The target is the replication-associated protein ORF2/G2P domain-containing protein from Bacilli.

Target sequence: MKAYNQKIIETPTYLEIYDYEAIITPKQKADKNETSPKRKKELAWLYEEENTTTDKGRNYDDLSAQGQYDSLKRKQKYYQNMRFEIARLVDMNFDNRTKFLTLTFRENIQDIAYANNEFKKFIKRLNYELYHTKKANLKYLATWEKQERGAIHYHIILFGFPFISVNRLTTIWGNGFVKINKIDVDSIENRGRYISKYFDKDLDMKEHKKKAFFKSRNLKVPSVTKQLVDQPFDTTNQDVLYTNEYLVRRPIFYSAINEGGNPEQVMDFQESIVRYTKIKK

Starting binder, the first baseline: MITLQESFRALYAAREGKASKKTIRENIRLTQELLDDLERRLKATKDRKEMEDLAQKASVAIVFIEAFEETLHNGPKKGDILADIQNRVDDAMR

Computed backbone of the complex, before any changes:
């Protein structure tokens, strides 16, 4: 476990620095990821029996109002972080064979679960067509959106993408229309435009439990350095593109000595500042 | 109605082994009542700052109920009680 108060994320064209006023302790791993079978049985009394009196389903609609709100808050944070992650991955993987692909349905398909299944089939078929193996070699980022009429579209950035005709892509898709364009690698503005247009918009809340975006597991990822420093990052003589400070609030638990000289357990809330700085390399 | 601070102190005592099962069950009931009130207020407010405050407090209350229930069925906590509670709450806030 490594504590830190500075995080630096580096891509080919920029550096992102997080300076934390409060020291960050990393999340405990693995040993909390799974409840033992005995513990699951011991907690079952918390929920009503499905087969005799009540529905034991654990979907969004079964949550309390606080549970529903907490789920939505975590979802909002996920979408905000997604914009930064997409931008980093695009910068890490962008090359002179990068293509932008749009998939549309011939029919007005509004069922996101069905559409996502068809998208996953497309990715598998395309990978096999290009590489003649079931091993996932395709490098991509993708998102979906609903148009004004409610129809679902997919937007895909494909990296290191081999040649394939539009006609063959359309056959592999099999559900409607395909549009493909080359993205100019020599212009940061063109990269920003594509990110802005499809991936970096303010996203409305998407359907509960549906993925906001898809990525292949073989993408190059930015380097991340976490360290404990005495001073914030020195931005003197740096090309600062953006900076922002924000407050975070954290419940804290500690012992203090009361007026009687005895330990007293205290719950409180700690506010601290985080400074984000984006620097052009 | 019990406050989060009062619930925390009761949870700490239970995790130490200084609370009967009857006392633990009572504090689960009281903390659930607090959670229900937080939920009602969360549904009623449109103030974003208040929504974030109430949601955070509701998440803490949920963690406390879960820890009380674990204590009820598995007994007192071995090791660092404050660190365990802090970690559970930090994980819930992520």
């Amino acid at each position: 476990m490594k504590a830190y108060n500075q995080k630096i994320i580096e891509t080919p064209t920029y550096l992102e620095i997080y300076d934390y006023e409060a020291i960050i302790t990393p999340k405990q791993k693995a040993d909390k990821n799974e409840t033992s079978p005995k513990r699951k049985k011991e907690l079952a009394w918390l929920y009503e029996e499905e087969n005799t009196t009540t529905d034991k389903g654990r979907n969004y609609d079964d949550l309390s109002a606080q549970g529903q709100y907490d789920s939505l808050k975590r979802k909002q944070k996920y979408y905000q972080n997604m914009r930064f992650e997409i931008a980093r991955l695009v910068d890490m993987n962008f090359d002179n064979r990068t293509k932008f692909l749009t998939l549309t349905f011939r029919e007005n398909i509004q069922d996101i679960a069905y559409a996502n299944n068809e998208f996953k089939k497309f990715i598998k078929r395309l990978n096999y067509e290009l590489y003649h193996t079931k091993k996932a070699n395709l490098k991509y980022l993708a998102t979906w959106e609903k148009q004004e009429r409610g129809a679902i579209h997919y937007h895909i950035i494909l990296f290191g993408f081999p040649f394939i005709s539009v006609n063959r892509l359309t056959t592999i898709w099999g559900n409607g229309f395909v549009k493909i364009n080359k993205i100019d690698v020599d212009s940061i503005e063109n990269r920003g435009r594509y990110i802005s247009k499809y991936f970096d918009k303010d996203l409305d809340m998407k359907e509960h439990k549906k993925k906001a975006f898809f990525k292949s597991r073989n993408l190059k990822v930015p380097s991340v350095t976490k360290q404990l420093v005495d001073q914030p990052f020195d931005t003197t003589n740096q090309d600062v593109l953006y900076t922002n400070e924000y407050l975070v609030r954290r419940p804290i638990f500690y012992s203090a000595i009361n007026e009687g000289g005895n330990p007293e357990q205290v719950m409180d809330f700690q506010e601290s500042i985080v400074r984000y700085t984006k620097i052009k390399k | 109605m019990i406050t989060l601070q009062e619930s925390f102190r009761a949870l700490y005592a239970a995790r130490e082994g200084k609370a009967s099962k009857k006392t633990i069950r009572e504090n689960i009931r009281l903390t659930q009542e607090l959670l229900d009130d937080l939920e009602r207020r969360l549904k009623a407010t449109k103030d974003r700052k208040e929504m974030e405050d109430l949601a955070q407090k509701a998440s803490v209350a949920i963690v406390f109920i879960e820890a009380f229930e674990e204590t009820l069925h598995n007994g007192p906590k071995k090791g660092d009680i404050l660190a365990d509670i802090q970690n559970r709450v930090d994980d819930a806030m992520r």

All structures and outcomes described here were computed from models, and none of the effects on binding has been tested in an experiment.

The first variant carried the edit L42V. On the binder's helix 2, L42 rested against the target's Q66. The edit was predicted to be neutral, so the baseline stayed as it was. V42 made no steady contact with the target, the binder shifted, and the binder's M51 lost its contact with the target's Y69. Valine is shorter than leucine, which may explain the lost contact; the loss apparently cost little.

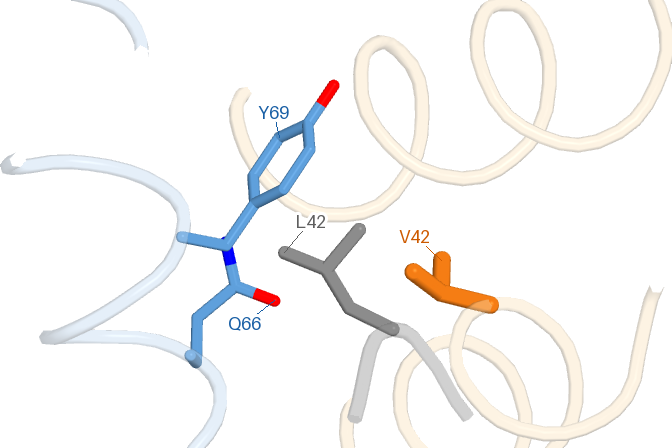
L42V, with the old side chain in gray, the new one in orange and the target's Q66 and Y69 in blue. Each close-up shows one of several predicted models, with close polar atoms joined by dashes; the text goes by what most predictions agree on, which may be fewer bonds.

Next came A92R, on helix 4 of the binder, where A92 had no steady contact with the target. This edit was predicted to be beneficial, and A92R was carried into the baseline. R92 formed an H-bond with the target's Q66, and the binder's E39 gained one to that residue's backbone. In exchange, K43 lost contact with the target's A65, and Q56 with P251 and F269. A long, polar arginine can reach a partner that alanine cannot, which probably helped.

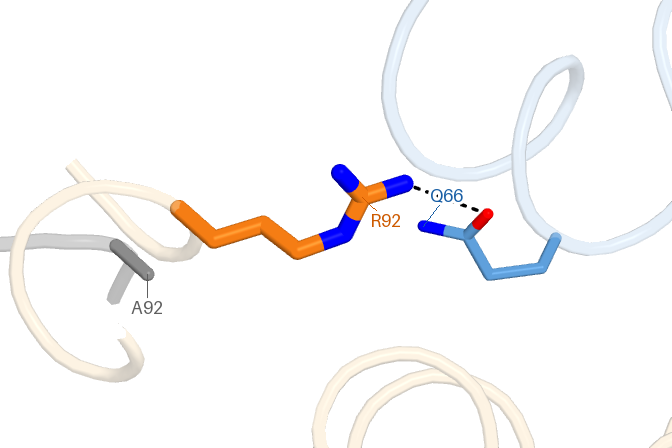
A92R beside the target's Q66.

The next variant tested Q86W, also on helix 4. Q86 made H-bonds to the backbone of the target's P251 and F253 and lay against F253. Swapping it was predicted to be neutral, and the baseline did not change. W86 gave up the H-bonds and lay against R250 and F253 instead. It may be that those H-bonds added little to the predicted binding.

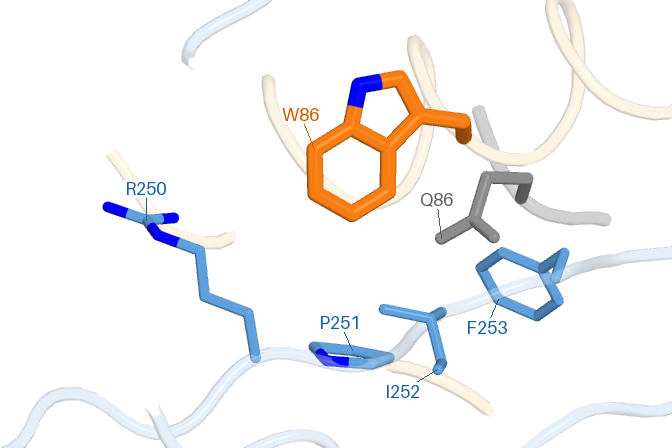
Q86W with the target's R250, P251, I252 and F253.

Three edits on helix 3 followed together: A55S, V60W and E70M. A55 touched the target's Y69, V60 sat against P251 and M267, and E70 only grazed R39, L43 and L46. The combination was predicted to be deleterious and was not kept. S55 still met Y69, W60 added F269 to its contacts, and M70 reached E34. But the binder shifted, L4 lost M267, and Q56 lost its H-bonds to R249. Bulky tryptophan may have forced the shift, though the three edits cannot be separated.

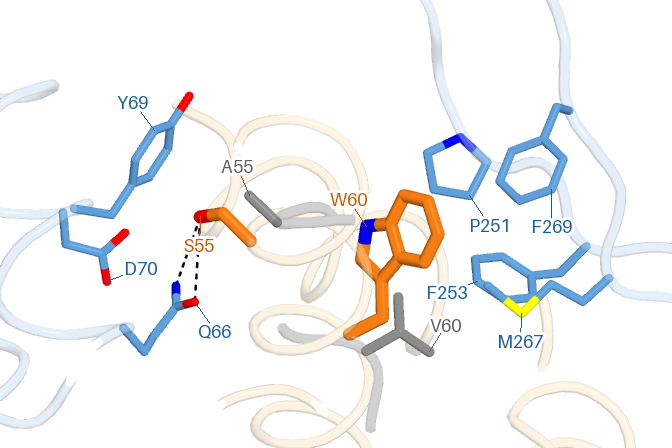
V60W and A55S with the target's Q66, Y69, D70, P251, F253, M267 and F269.

Q5I changed helix 1, where Q5 made H-bonds to the backbone of the target's Q265 and M267 and lay against V266. The result was predicted to be neutral, leaving the baseline unchanged. I5 kept only a slight contact with M267, since its side chain cannot form H-bonds, while the binder's K43 regained A65. The prediction seems not to depend heavily on Q5's H-bonds.

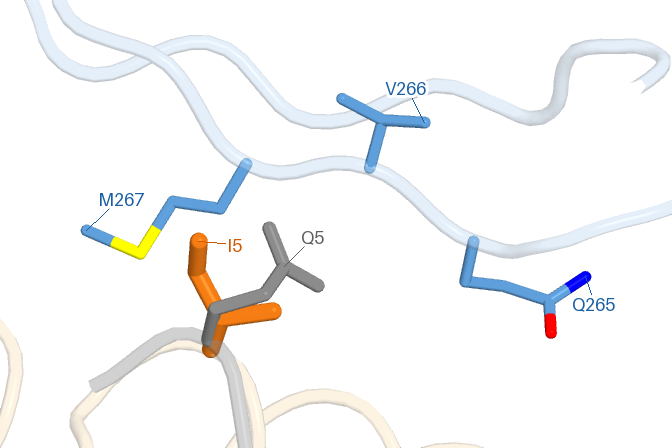
Q5I with the target's Q265, V266 and M267.

Another variant combined I62K on helix 3, K77F in a loop and A83Q on helix 4. I62 lay against the target's Q66, while K77 and A83 had no steady contact. Together the edits were predicted to be beneficial, and all three joined A92R in the baseline. K62 kept Q66 and added H-bonds to S64 and Q66; F77 lay against A30; Q83 touched Q28 and A30. The backbone of the binder's D80 also bonded to that of A30. A polar, charged lysine probably suits polar S64 and Q66 better than isoleucine does, but no single edit can take the credit.

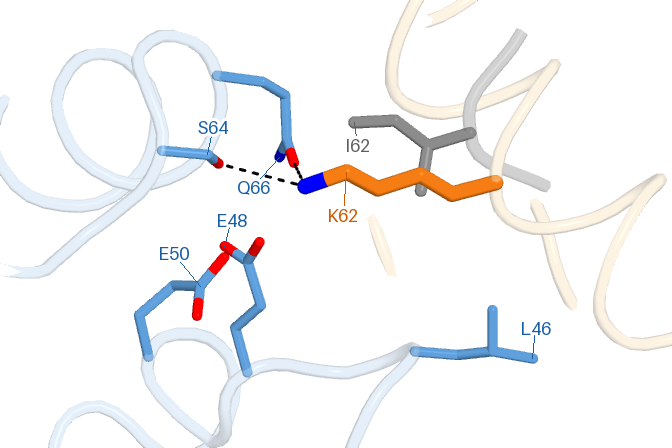
I62K with the target's L46, E48, E50, S64 and Q66.

The next three edits were A58F on helix 3 with D84E and D91Q on helix 4. A58 touched the target's Q66, D84 touched A30, and D91 formed a salt bridge with K27. This variant was predicted to be strongly deleterious, so the baseline held. F58 still met Q66, E84 lost A30, and Q91 touched K27 without a salt bridge. Glutamine carries no charge, so losing that ion pair is one plausible cause among the three edits.

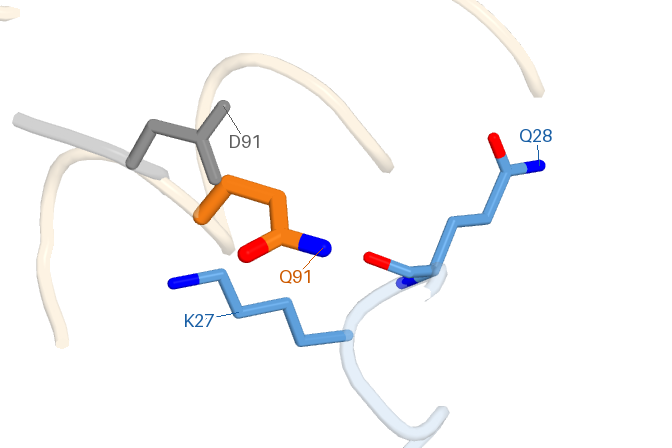
D91Q with the target's K27 and Q28.

A58V, D80E and R88H were then combined. A58 lay against the target's Q66, the backbone of loop residue D80 was bonded to that of A30, and R88 on helix 4 had no steady contact. The set was predicted to be deleterious and was dropped. V58 kept Q66, E80 lost A30, and H88 only brushed D31. The binder's E39 also lost its H-bonds to S64 and the backbone of A65, while E69 gained a salt bridge with R39. The lost polar contacts may have outweighed the gain.

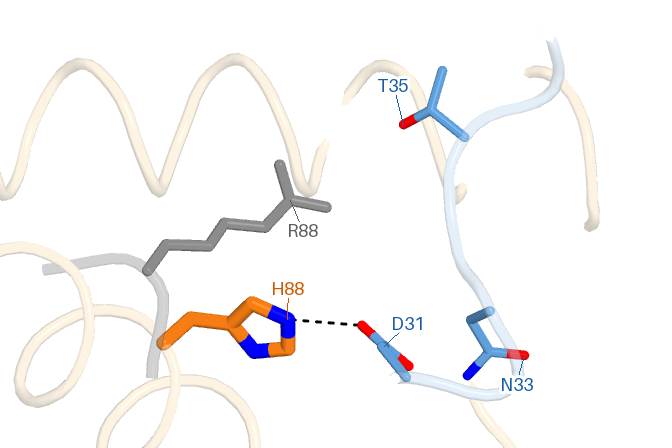
R88H with the target's D31, N33 and T35.

L82I was tested alone on helix 4, where L82 sat against the target's F253 and Y254. It was predicted to be neutral, and the baseline remained. I82 touched the same two residues, as might be expected from two hydrophobic side chains of equal size.

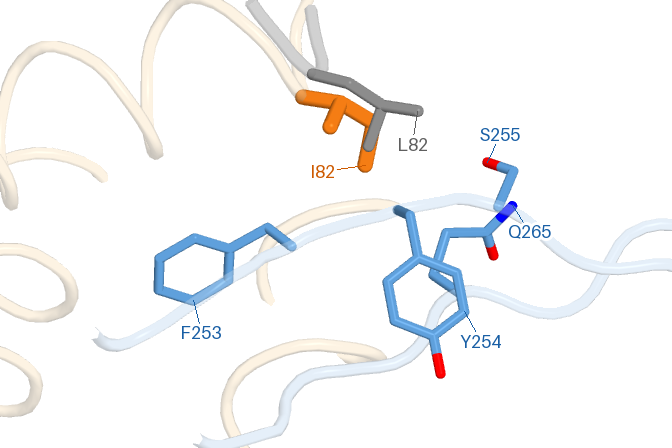
L82I with the target's F253, Y254, S255 and Q265.

R88K revisited helix 4 at a residue without steady target contact. This edit, too, was predicted to be neutral and was not carried forward. K88 also touched nothing steadily, and it kept the positive charge. Elsewhere, the binder's K62 gained a salt bridge with the target's E50, without a visible change in outcome.

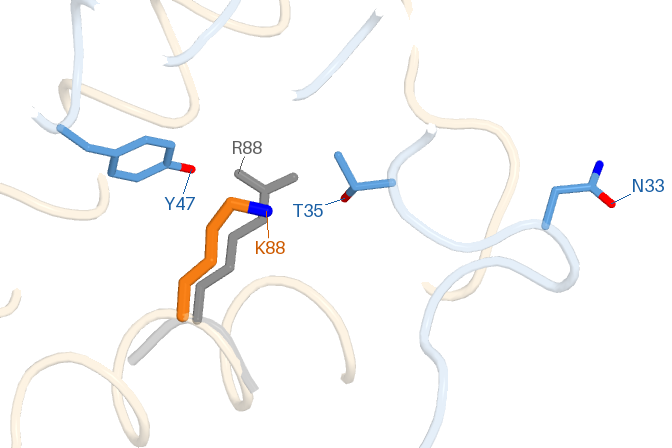
R88K with the target's N33, T35 and Y47.

R9K, E39M and I65F came next. R9 on helix 1 formed a salt bridge with the target's E264 and an H-bond to the backbone of Q265. E39 on helix 2 made H-bonds to S64 and to the backbone of A65 and Q66, and I65 on helix 3 grazed W45. The variant was predicted to be deleterious, and the baseline stood. K9 kept the salt bridge but not the H-bond, M39 touched only Q66, and F65 lay against W45 and L46. Methionine cannot replace glutamate's H-bonds, a likely part of the loss, though the edits were not tested apart.

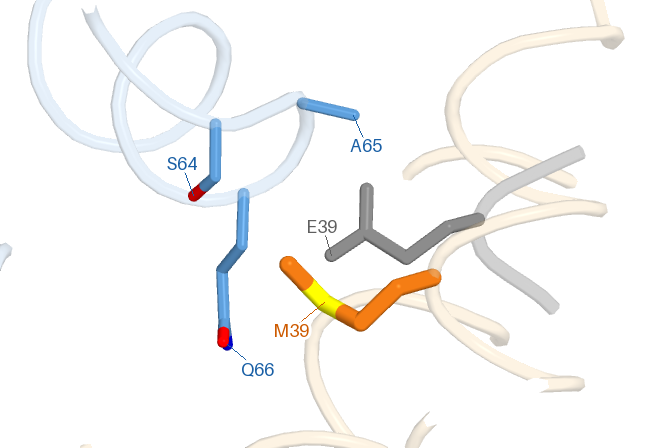
E39M with the target's S64, A65 and Q66.

The following variant held E52D and V60F on helix 3 and N87G on helix 4. E52 skimmed the target's Y69 and R249; V60 sat against P251, F253 and M267; N87 touched K27 and made an H-bond to the backbone of Q28. The trio was predicted to be strongly deleterious and was set aside. D52 gained an H-bond to Y69, F60 exchanged F253 for F269, and G87 touched nothing steadily. The binder also shifted. Phenylalanine's added bulk and glycine's missing side chain are both plausible causes.

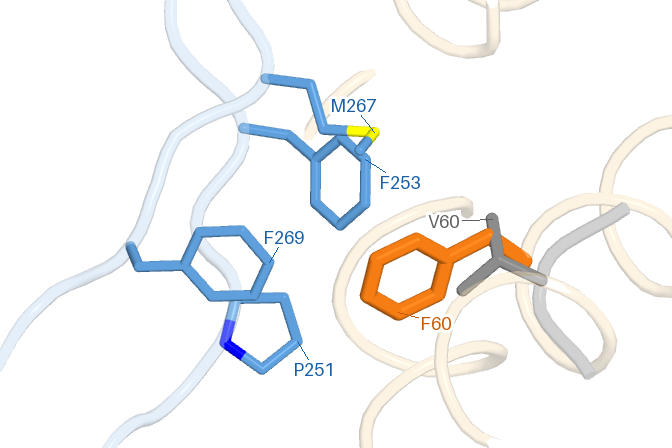
V60F with the target's P251, F253, M267 and F269.

A58L, E70Q and Q86G were made together. A58 touched the target's Q66, E70 touched L43, and Q86 made H-bonds to the backbone of P251 and F253. The combination was predicted to be neutral, with no change to the baseline. L58 kept Q66, Q70 formed an H-bond with T35, and G86 barely met F253. The binder's K62 lost S64 and Q66, and F77 lost A30, while H73 gained an H-bond to R39. Gains and losses may have balanced, but the contacts do not settle it.

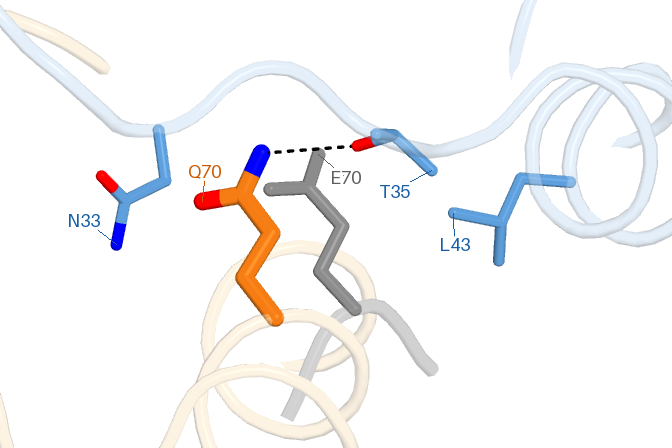
E70Q with the target's N33, T35 and L43.

L42V returned alongside K62D and I65F. L42 now lay against the target's A65 and Q66, K62 made H-bonds to S64 and Q66, and I65 grazed W45. This variant was predicted to be strongly deleterious, and none of it was kept. V42, D62 and F65 all lacked steady target contacts. K62D replaced a long positive side chain with a short negative one near the target's acidic E48 and E50, which may have contributed.

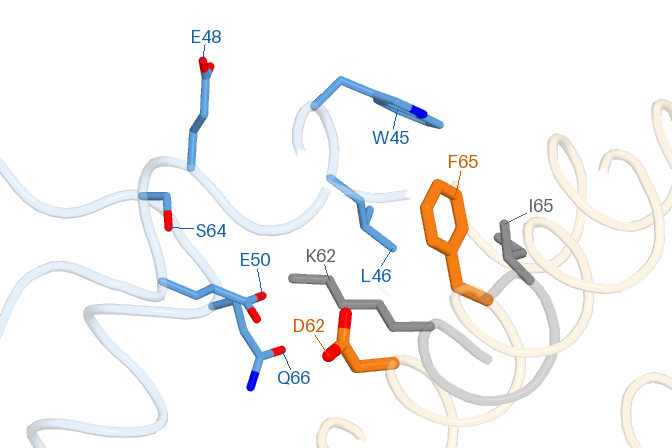
K62D and I65F with the target's W45, L46, E48, E50, S64 and Q66.

K78R changed a loop residue with no steady contact with the target. It was predicted to be neutral, and the baseline was left alone. R78 made no steady contact either, and the positive charge was preserved, so little reason for a change was apparent.

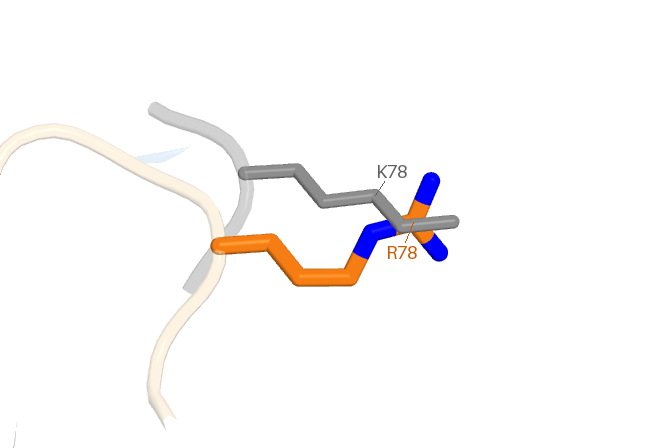
K78R, with no target residue close enough to be drawn.

L42D was joined by D84E and D90Y. L42 touched the target's A65 and Q66, D84 touched A30, and D90 formed a salt bridge with R250. The variant was predicted to be strongly deleterious and was rejected. D42 formed a salt bridge with K73, E84 lost A30, and Y90 replaced its salt bridge with H-bonds to R250 and the backbone of P251. The binder shifted, and E39 lost S64 and A65. Uncharged tyrosine cannot pair with R250 as aspartate did, a possible factor.

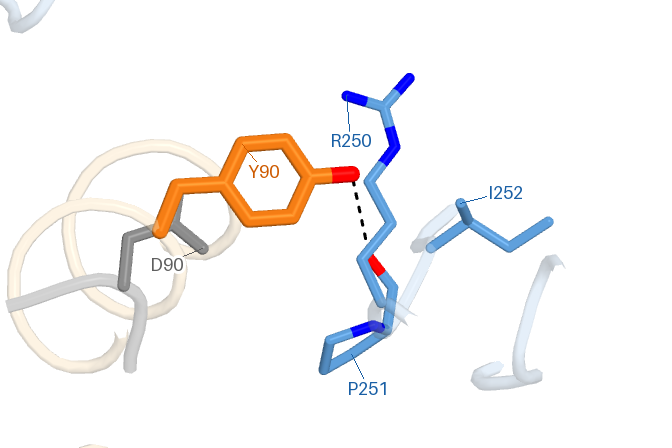
D90Y with the target's R250, P251 and I252.

Finally, Q5E, E66S and F77W were combined. Q5 made H-bonds to the backbone of the target's Q265 and M267, E66 on helix 3 lay against L46 with an H-bond to Y47, and F77 touched A30. The outcome was predicted to be neutral, so the baseline stayed in place. E5 touched M267, S66 only grazed L46, and W77 met A30 and D31 with an H-bond to A30's backbone. One aromatic side chain replaced another at 77, which may help explain the tolerance.

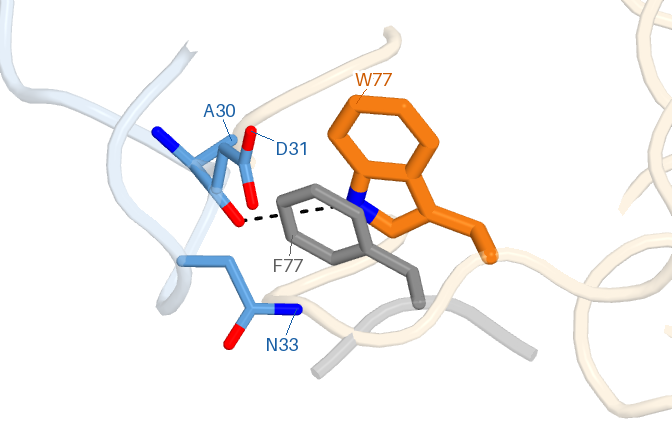
F77W with the target's A30, D31 and N33.

The overall best was therefore the starting binder with A92R, I62K, K77F and A83Q, predicted to be far better than the start.

Final binder: MITLQESFRALYAAREGKASKKTIRENIRLTQELLDDLERRLKATKDRKEMEDLAQKASVAKVFIEAFEETLHNGPFKGDILQDIQNRVDDRMR

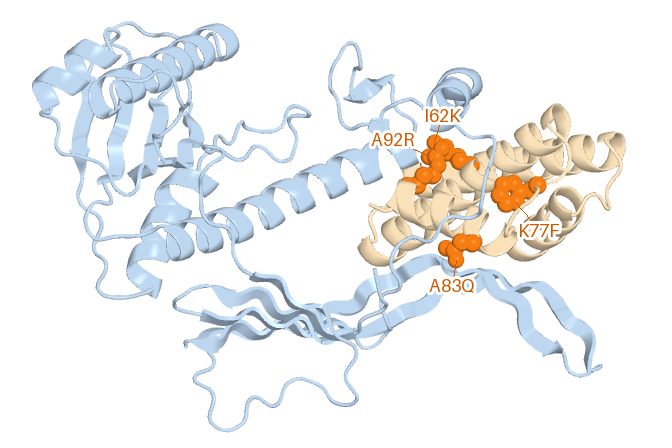
The whole final complex, with the target in pale blue, the binder in pale orange and the side chains that differ from the start as orange spheres.

The predictions favor a binder that covers the target's P251, F253 and M267 with hydrophobic side chains, as L4, F8, V60, F64, L82, I85, V89 and M93 do in the final model. L82 tolerated isoleucine, whereas both larger aromatics at V60 appeared in losing combinations, so extra bulk there looks risky. Around this patch, charges should be matched: D53 with the target's R249, D90 with R250, D91 with K27, and R9 with E264. Variants that removed the acid at 90 or 91 fared badly, though always with other edits.

Near the target's S64, A65 and Q66, the predictions favor polar side chains that can form H-bonds, such as E39 and K62; an acid at 62 is best avoided, with the same caution about combined edits. An aromatic at 77 and glutamine at 83 suit the area around A30. A92R was beneficial alone, yet R92 has no steady target contact in the final model, so its H-bond to Q66 may not be the whole explanation. Positions 5 and 86 look more forgiving, despite their H-bonds to the target's backbone, and are reasonable places to vary.